Student: A loop phenylalanine on this target, a VRR-NUC domain-containing protein, meets both the framework and the CDR loops of a nanobody binder.

The target is: MDYGVTSIKVIYKKSLKTLKNKSKKSFRNDLRRGYPSFKSLMERENMREKAIEKKLVQAVKAAGGIAPKFTSPGFDGMPDRIILLPGGHMGFAEVKAPGEKPRPLQLARHRILRGLGFRVYVLDDERQIGGILDEIRTT

The starting nanobody is: QLQLVESGGGLVQAGGSMRLSCAASGTFKIIYMGWHRQAPGKQRELVAKITGGITTYDDSVKGRFTISRDNTKNTVYLQMNSLKVEDTAVYYCAAIVLKEVATMYWGQGTQVTVSS

The predicted pose of the binder on its target:
Amino acid sequence: MDYGVTSIKVIYKKSLKTLKNKSKKSFRNDLRRGYPSFKSLMERENMREKAIEKKLVQAVKAAGGIAPKFTSPGFDGMPDRIILLPGGHMGFAEVKAPGEKPRPLQLARHRILRGLGFRVYVLDDERQIGGILDEIRTT
Amino acid sequence: QLQLVESGGGLVQAGGSMRLSCAASGTFKIIYMGWHRQAPGKQRELVAKITGGITTYDDSVKGRFTISRDNTKNTVYLQMNSLKVEDTAVYYCAAIVLKEVATMYWGQGTQVTVSS
Repeated sequence: MDYGVTSIKVIYKKSLKTLKNKSKKSFRNDLRRGYPSFKSLMERENMREKAIEKKLVQAVKAAGGIAPKFTSPGFDGMPDRIILLPGGHMGFAEVKAPGEKPRPLQLARHRILRGLGFRVYVLDDERQIGGILDEIRTT
Repeated sequence: QLQLVESGGGLVQAGGSMRLSCAASGTFKIIYMGWHRQAPGKQRELVAKITGGITTYDDSVKGRFTISRDNTKNTVYLQMNSLKVEDTAVYYCAAIVLKEVATMYWGQGTQVTVSS
């Protein structure tokens, strides 16, 4: 199964586009010598995703809620976090690096959760957080 | 490790009443308990839930069904009154447990059949 390899190639390809404006020559040299810049690009992408996730958790806490990590045994591809706000309001959040899309399995899981009456959000930009929380409060 | 044990389903005549129970084993902090149902050929849908002490009902069951929770037993109940044939479905208990992470568990389901 090459699931992780395919995901890494997609992330690497996206990160390559981000670096074009900075240094094409440096990036080509890294590719020629193997994957040192690929590992570095993966680490930067992970840091951007984690930064957005951290801001989500902080904003939820400031709104009086909590946003713990979420799992569902037997169901891979579930959203990363559940958002719990005062008054029993809740929603799910899938956190992504800027411009990154959910994987096909994640999209299938989102459709199931929405069919069960849950709200599911894809968060790839910290500017979305306020609107997401406002929507969850009106449920 | 968490098990949801559902009980109370069966056959009932229209207009009748039935009470479902769902007990969560263990000493877990439960932040969501709810009942969902799936009628033949349809997708599973929300019936009633408790989140943060607040109850929410699907419009089709408001005024007829009551969800309640015994926090000392980690047990949720669904009192179903004025049952209709359209309430026939497999009823599933769901719970979200908060530990280090939030984990969703499902019961195996209990059949409710309402005959006319």

That residue is the target's Phe118, numbering sequentially along each chain, without an antibody scheme. How are mutations judged?

Tutor: Structures and effects on binding alike are computed predictions, not measurements. Each trial mutates the binder and is compared with the incumbent, the best design so far.

Student: The binder's Met104, in CDR3, lies against the target's Phe70 and Phe118 and makes a backbone hydrogen bond with Thr71. What does Met104→Phe do to the interaction?

Tutor: It is predicted to loosen it greatly, and no reliable pose emerges. A rigid ring may not fit where flexible methionine settles against the target's aromatics.

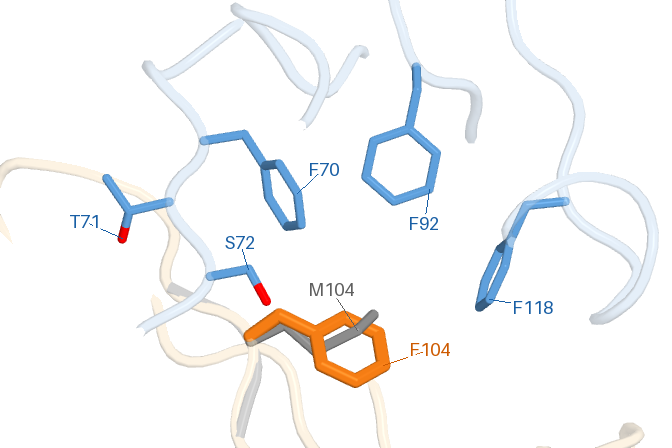
Met104→Phe, with the old side chain gray, the new one orange, and target residues including Phe70 and Phe118 blue. Each close-up shows one of several predicted models, with close polar atoms joined by dashes; a bond that most other predictions lack is treated as absent in the text.

Student: Val101 in CDR3 touches the target's Lys69. Does Val101→Thr help or hurt?

Tutor: Neither, by prediction, so the incumbent stays. Threonine keeps that contact, probably because it has much the same branched shape.

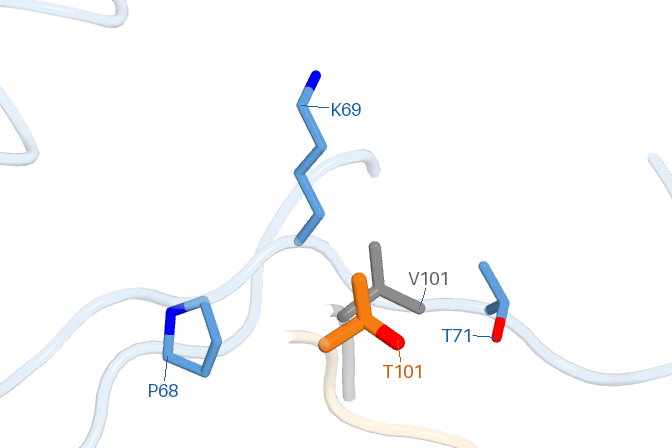
Val101→Thr beside the target's Pro68, Lys69 and Thr71.

Student: Gly53 in CDR2 has no consistent contact with the target. Does Gly53→Glu favour or disfavour binding?

Tutor: It favours predicted binding and is carried forward. Glutamate finds no consistent partner either, but the binder's Thr51 gains a hydrogen bond to the backbone of the target's Gly88. Replacing a flexible glycine may steady the loop.

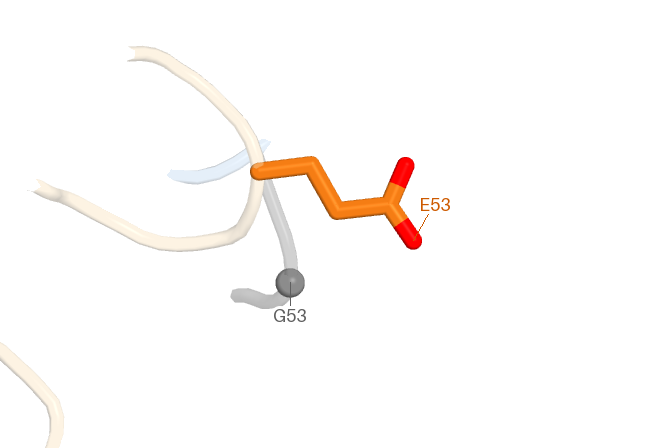
Gly53→Glu, with no target residue near enough to draw.

Student: Ile31 in CDR1 touches the target's Leu84, while Thr103 in CDR3 hydrogen-bonds to its Thr71 and rests against Pro73. True or false: Ile31→Leu with Thr103→Arg would cost some binding.

Tutor: True, the predicted loss is large, and the complex cannot be placed with confidence. The mutations come together, so this trial cannot assign the loss to either.

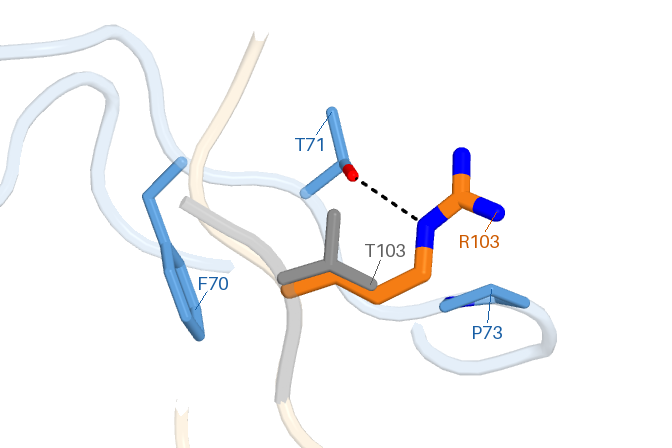
Thr103→Arg near the target's Phe70, Thr71 and Pro73.

Student: If Met104, against the target's Phe70 and Phe118, underwent Met104→Ile, would the binder be stronger or weaker?

Tutor: Much weaker, as modelled. Isoleucine keeps Phe70 and the Thr71 backbone bond, but touches the target's Ser72 instead of Phe118. Elsewhere, the binder's Ala102 picks up the target's Pro68, and the Thr51 bond to Gly88 disappears. A shorter, branched side chain seems to lack methionine's reach.

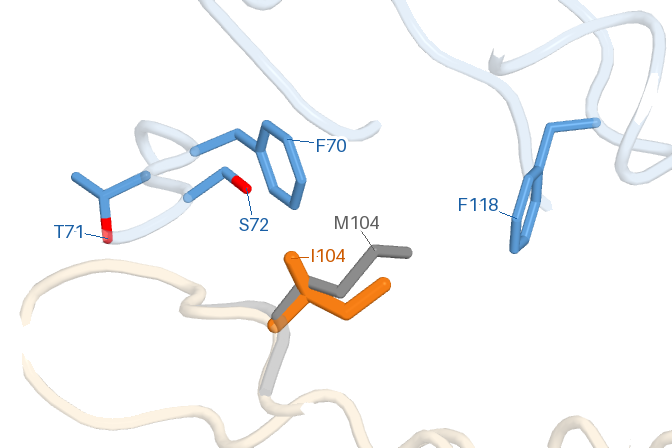
Met104→Ile among the target's Phe70, Thr71, Ser72 and Phe118.

Student: Gly52 in CDR2 only grazes the target's Gly88. True or false: with Gly52→Val, the binder no longer binds as well as the incumbent.

Tutor: True, it is expected to bind less well. Valine sits against Gly88 and the binder's His36 meets the target's Phe118, but Thr51 loses its hydrogen bond. The added bulk may nudge CDR2 out of position.

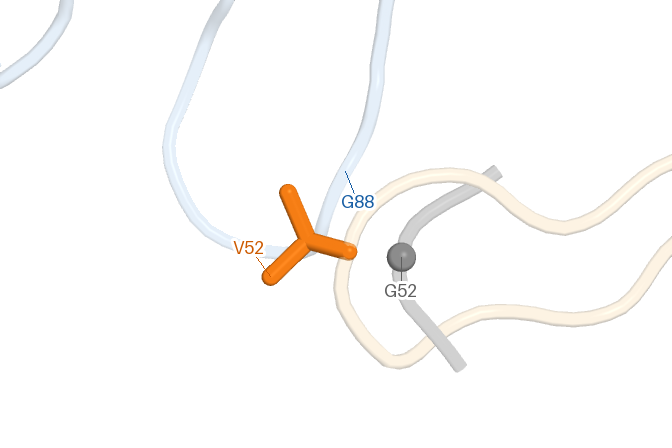
Gly52→Val next to the target's Gly88.

Student: Ile96 in CDR3 leans on Ile82, in a target strand. What does Ile96→Leu do to the interaction?

Tutor: It loosens it sharply in the prediction, leaving no trustworthy pose. The two residues are equal in size and both hydrophobic, so the position of the branch probably matters.

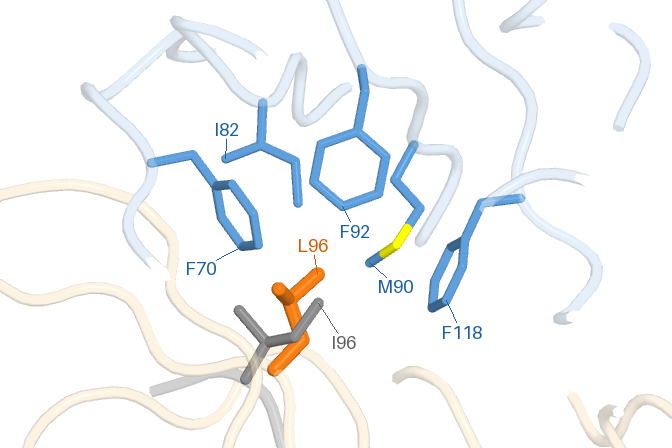
Ile96→Leu, laid onto the earlier pose, with the target's Phe70, Ile82, Met90, Phe92 and Phe118.

Student: Leu98 in CDR3 contacts the target's Ile66 and Pro68. Does Leu98→Arg help or hurt?

Tutor: It hurts predicted binding badly. There is no dependable structure to inspect, but a long, charged side chain plausibly suits this nonpolar patch poorly.

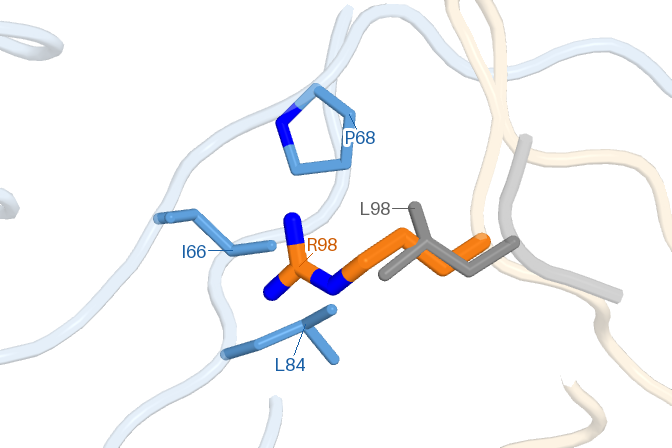
Leu98→Arg, laid onto the earlier pose, near the target's Ile66, Pro68 and Leu84.

Student: Ile31 rests on the target's Leu84. Does Ile31→Val favour or disfavour binding?

Tutor: It favours computed binding, and Val31 joins Glu53 in the incumbent. Valine still touches Leu84, so the contacts do not explain the gain. Perhaps the smaller side chain fits more easily.

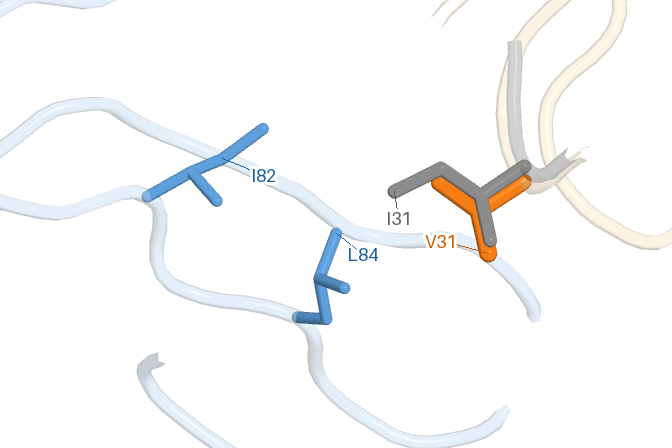
Ile31→Val beside the target's Ile82 and Leu84.

Student: Ile54 in CDR2 lies against the target's Gly87 and His89. True or false: Ile54→Tyr would cost some binding.

Tutor: True, predicted binding falls. Tyrosine keeps Gly87 but loses His89, suggesting that a flat ring follows this surface less well than isoleucine.

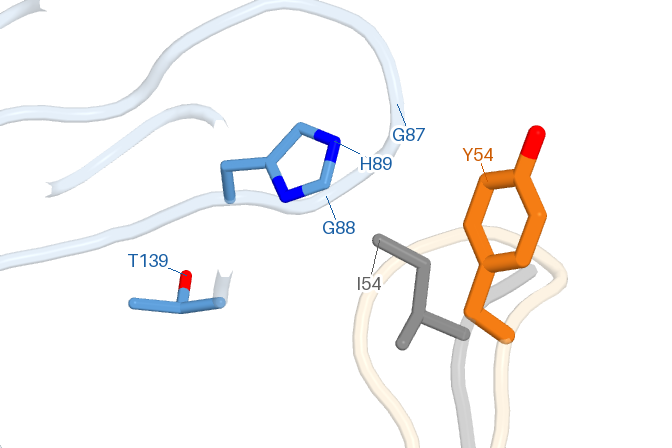
Ile54→Tyr with the target's Gly87, Gly88, His89 and Thr139.

Student: Thr51 in CDR2 touches the target's Gly88 and Met90 and hydrogen-bonds to the Gly88 backbone. Would Thr51→Val make a stronger or weaker binder?

Tutor: Weaker, by prediction. Valine preserves the packing but has no hydroxyl for the hydrogen bond. Since the shapes are so similar, that bond is the likely difference.

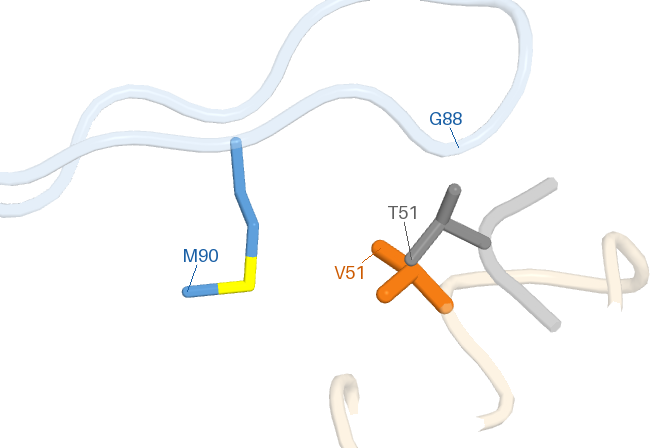
Thr51→Val beside the target's Gly88 and Met90.

Student: Leu98 sits against the target's Ile66 and Pro68. True or false: with Leu98→Thr, the binder falls short of the incumbent.

Tutor: True, it is modelled to bind less well. Threonine loses both contacts and merely brushes the target's Leu84. Taken with arginine, this suggests a need for nonpolar bulk of about leucine's length.

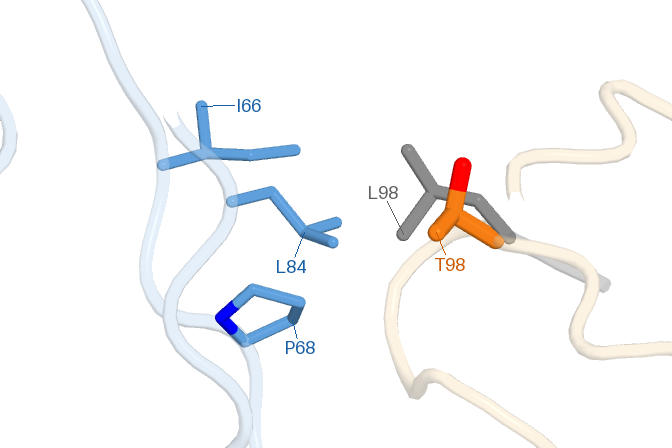
Leu98→Thr near the target's Ile66, Pro68 and Leu84.

Student: Ala102 in CDR3 pairs its backbone with those of the target's Lys69 and Thr71. What does Ala102→Trp do to the interaction?

Tutor: It loosens the computed interaction severely, and no convincing pose remains. Backbone hydrogen bonds hold the chains close, probably leaving no room for tryptophan.

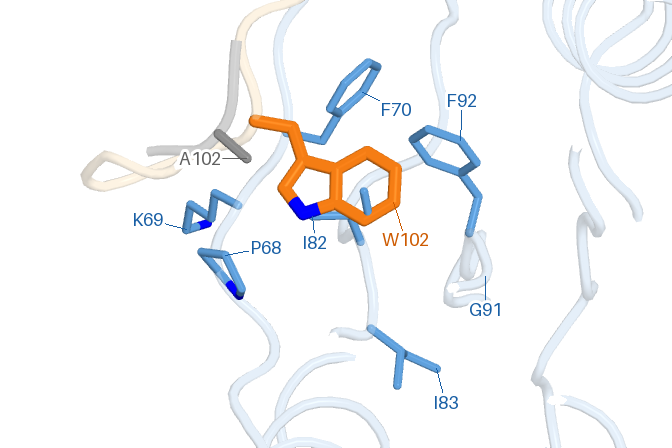
Ala102→Trp, laid onto the earlier pose, with target residues including Pro68, Lys69, Phe70 and Ile82.

Student: Thr55 in CDR2 has no lasting target contact, and Thr103 touches the target's Thr71 and Pro73. Does Thr55→Ile with Thr103→Arg help or hurt?

Tutor: The pair helps predicted binding, and both are kept. Ile55 still has no lasting contact, and Arg103 touches the same residues as threonine. The binder's Glu53 gains a backbone bond with the target's Gly87, while Leu98 loses the target's Ile66 and Met104 its backbone bond to Thr71. These shifts do not clearly explain the gain, and neither mutation can take sole credit. Arginine being tolerated here casts suspicion on Leu31 in the earlier pair, though the backgrounds differ.

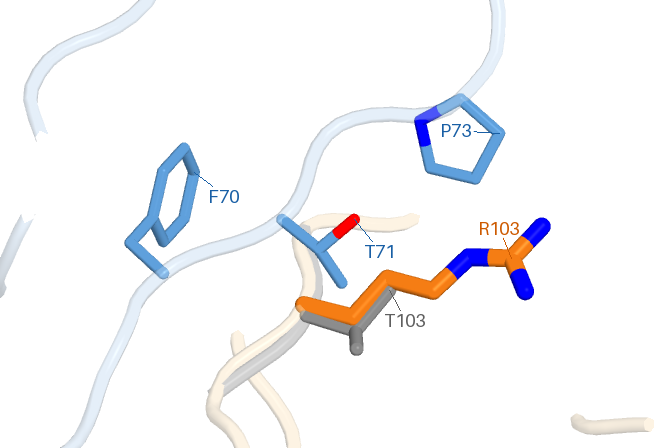
Thr103→Arg alongside the target's Phe70, Thr71 and Pro73.

Student: In this incumbent, Ile54 contacts the target's Gly87, Gly88 and His89. Does Ile54→Tyr favour or disfavour binding here?

Tutor: It strongly disfavours predicted binding, this time without a reliable pose. CDR2 may now sit more snugly against the target, leaving less space for a ring.

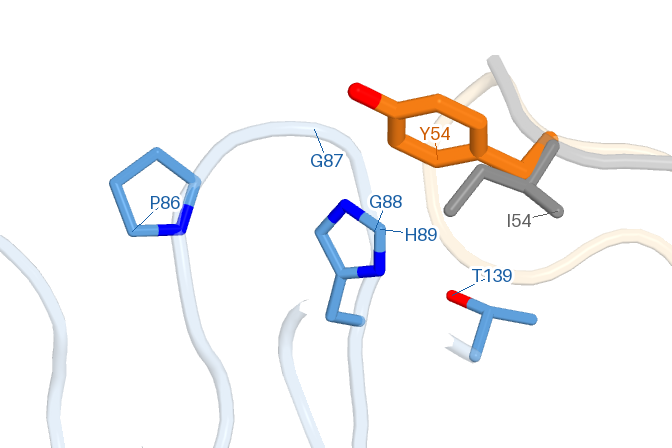
Ile54→Tyr, laid onto the earlier pose, with target residues including Gly87, Gly88 and His89.

Student: Which design ranks best overall?

Tutor: The one carrying Ile31→Val, Gly53→Glu, Thr55→Ile and Thr103→Arg. It is predicted to bind far better than the start, with a confidently modelled interface.

Its sequence is: QLQLVESGGGLVQAGGSMRLSCAASGTFKIVYMGWHRQAPGKQRELVAKITGEIITYDDSVKGRFTISRDNTKNTVYLQMNSLKVEDTAVYYCAAIVLKEVARMYWGQGTQVTVSS

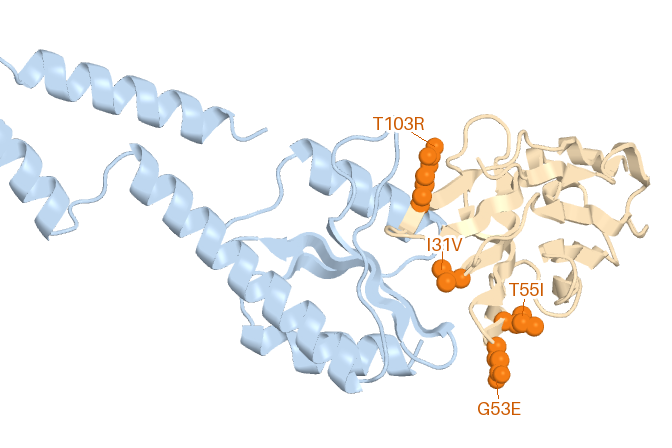
The whole final complex, with the target pale blue, the binder pale orange and side chains that differ from the start as orange spheres.

Student: What does this target want from a binder?

Tutor: The predictions favour closely fitted hydrophobic packing around the target's Phe118. On the binder, that means flexible Met104 reaching Phe70 and Phe118, branched Ile96 on Ile82, small Val31 on Leu84, and Leu98 on Pro68. The binder's Tyr32 covers Met90 and Phe118, and its framework His36, Arg44 and Trp106 meet Leu116, although no trial varies them.

Hydrogen bonds to the target's backbone flank this patch. In CDR3, small Ala102 pairs with the target's Lys69 and Thr71. In CDR2, the predictions favour Thr51's hydroxyl for the target's Gly88, glycine at 52, glutamate over glycine at 53, and isoleucine at 54. Position 101 accepts valine or threonine, and 103 can accommodate arginine.

They disfavour aromatic rings at 54, 102 and 104, charged or short polar residues at 98, added bulk at 52, and even conservative changes of shape at 96 and 104.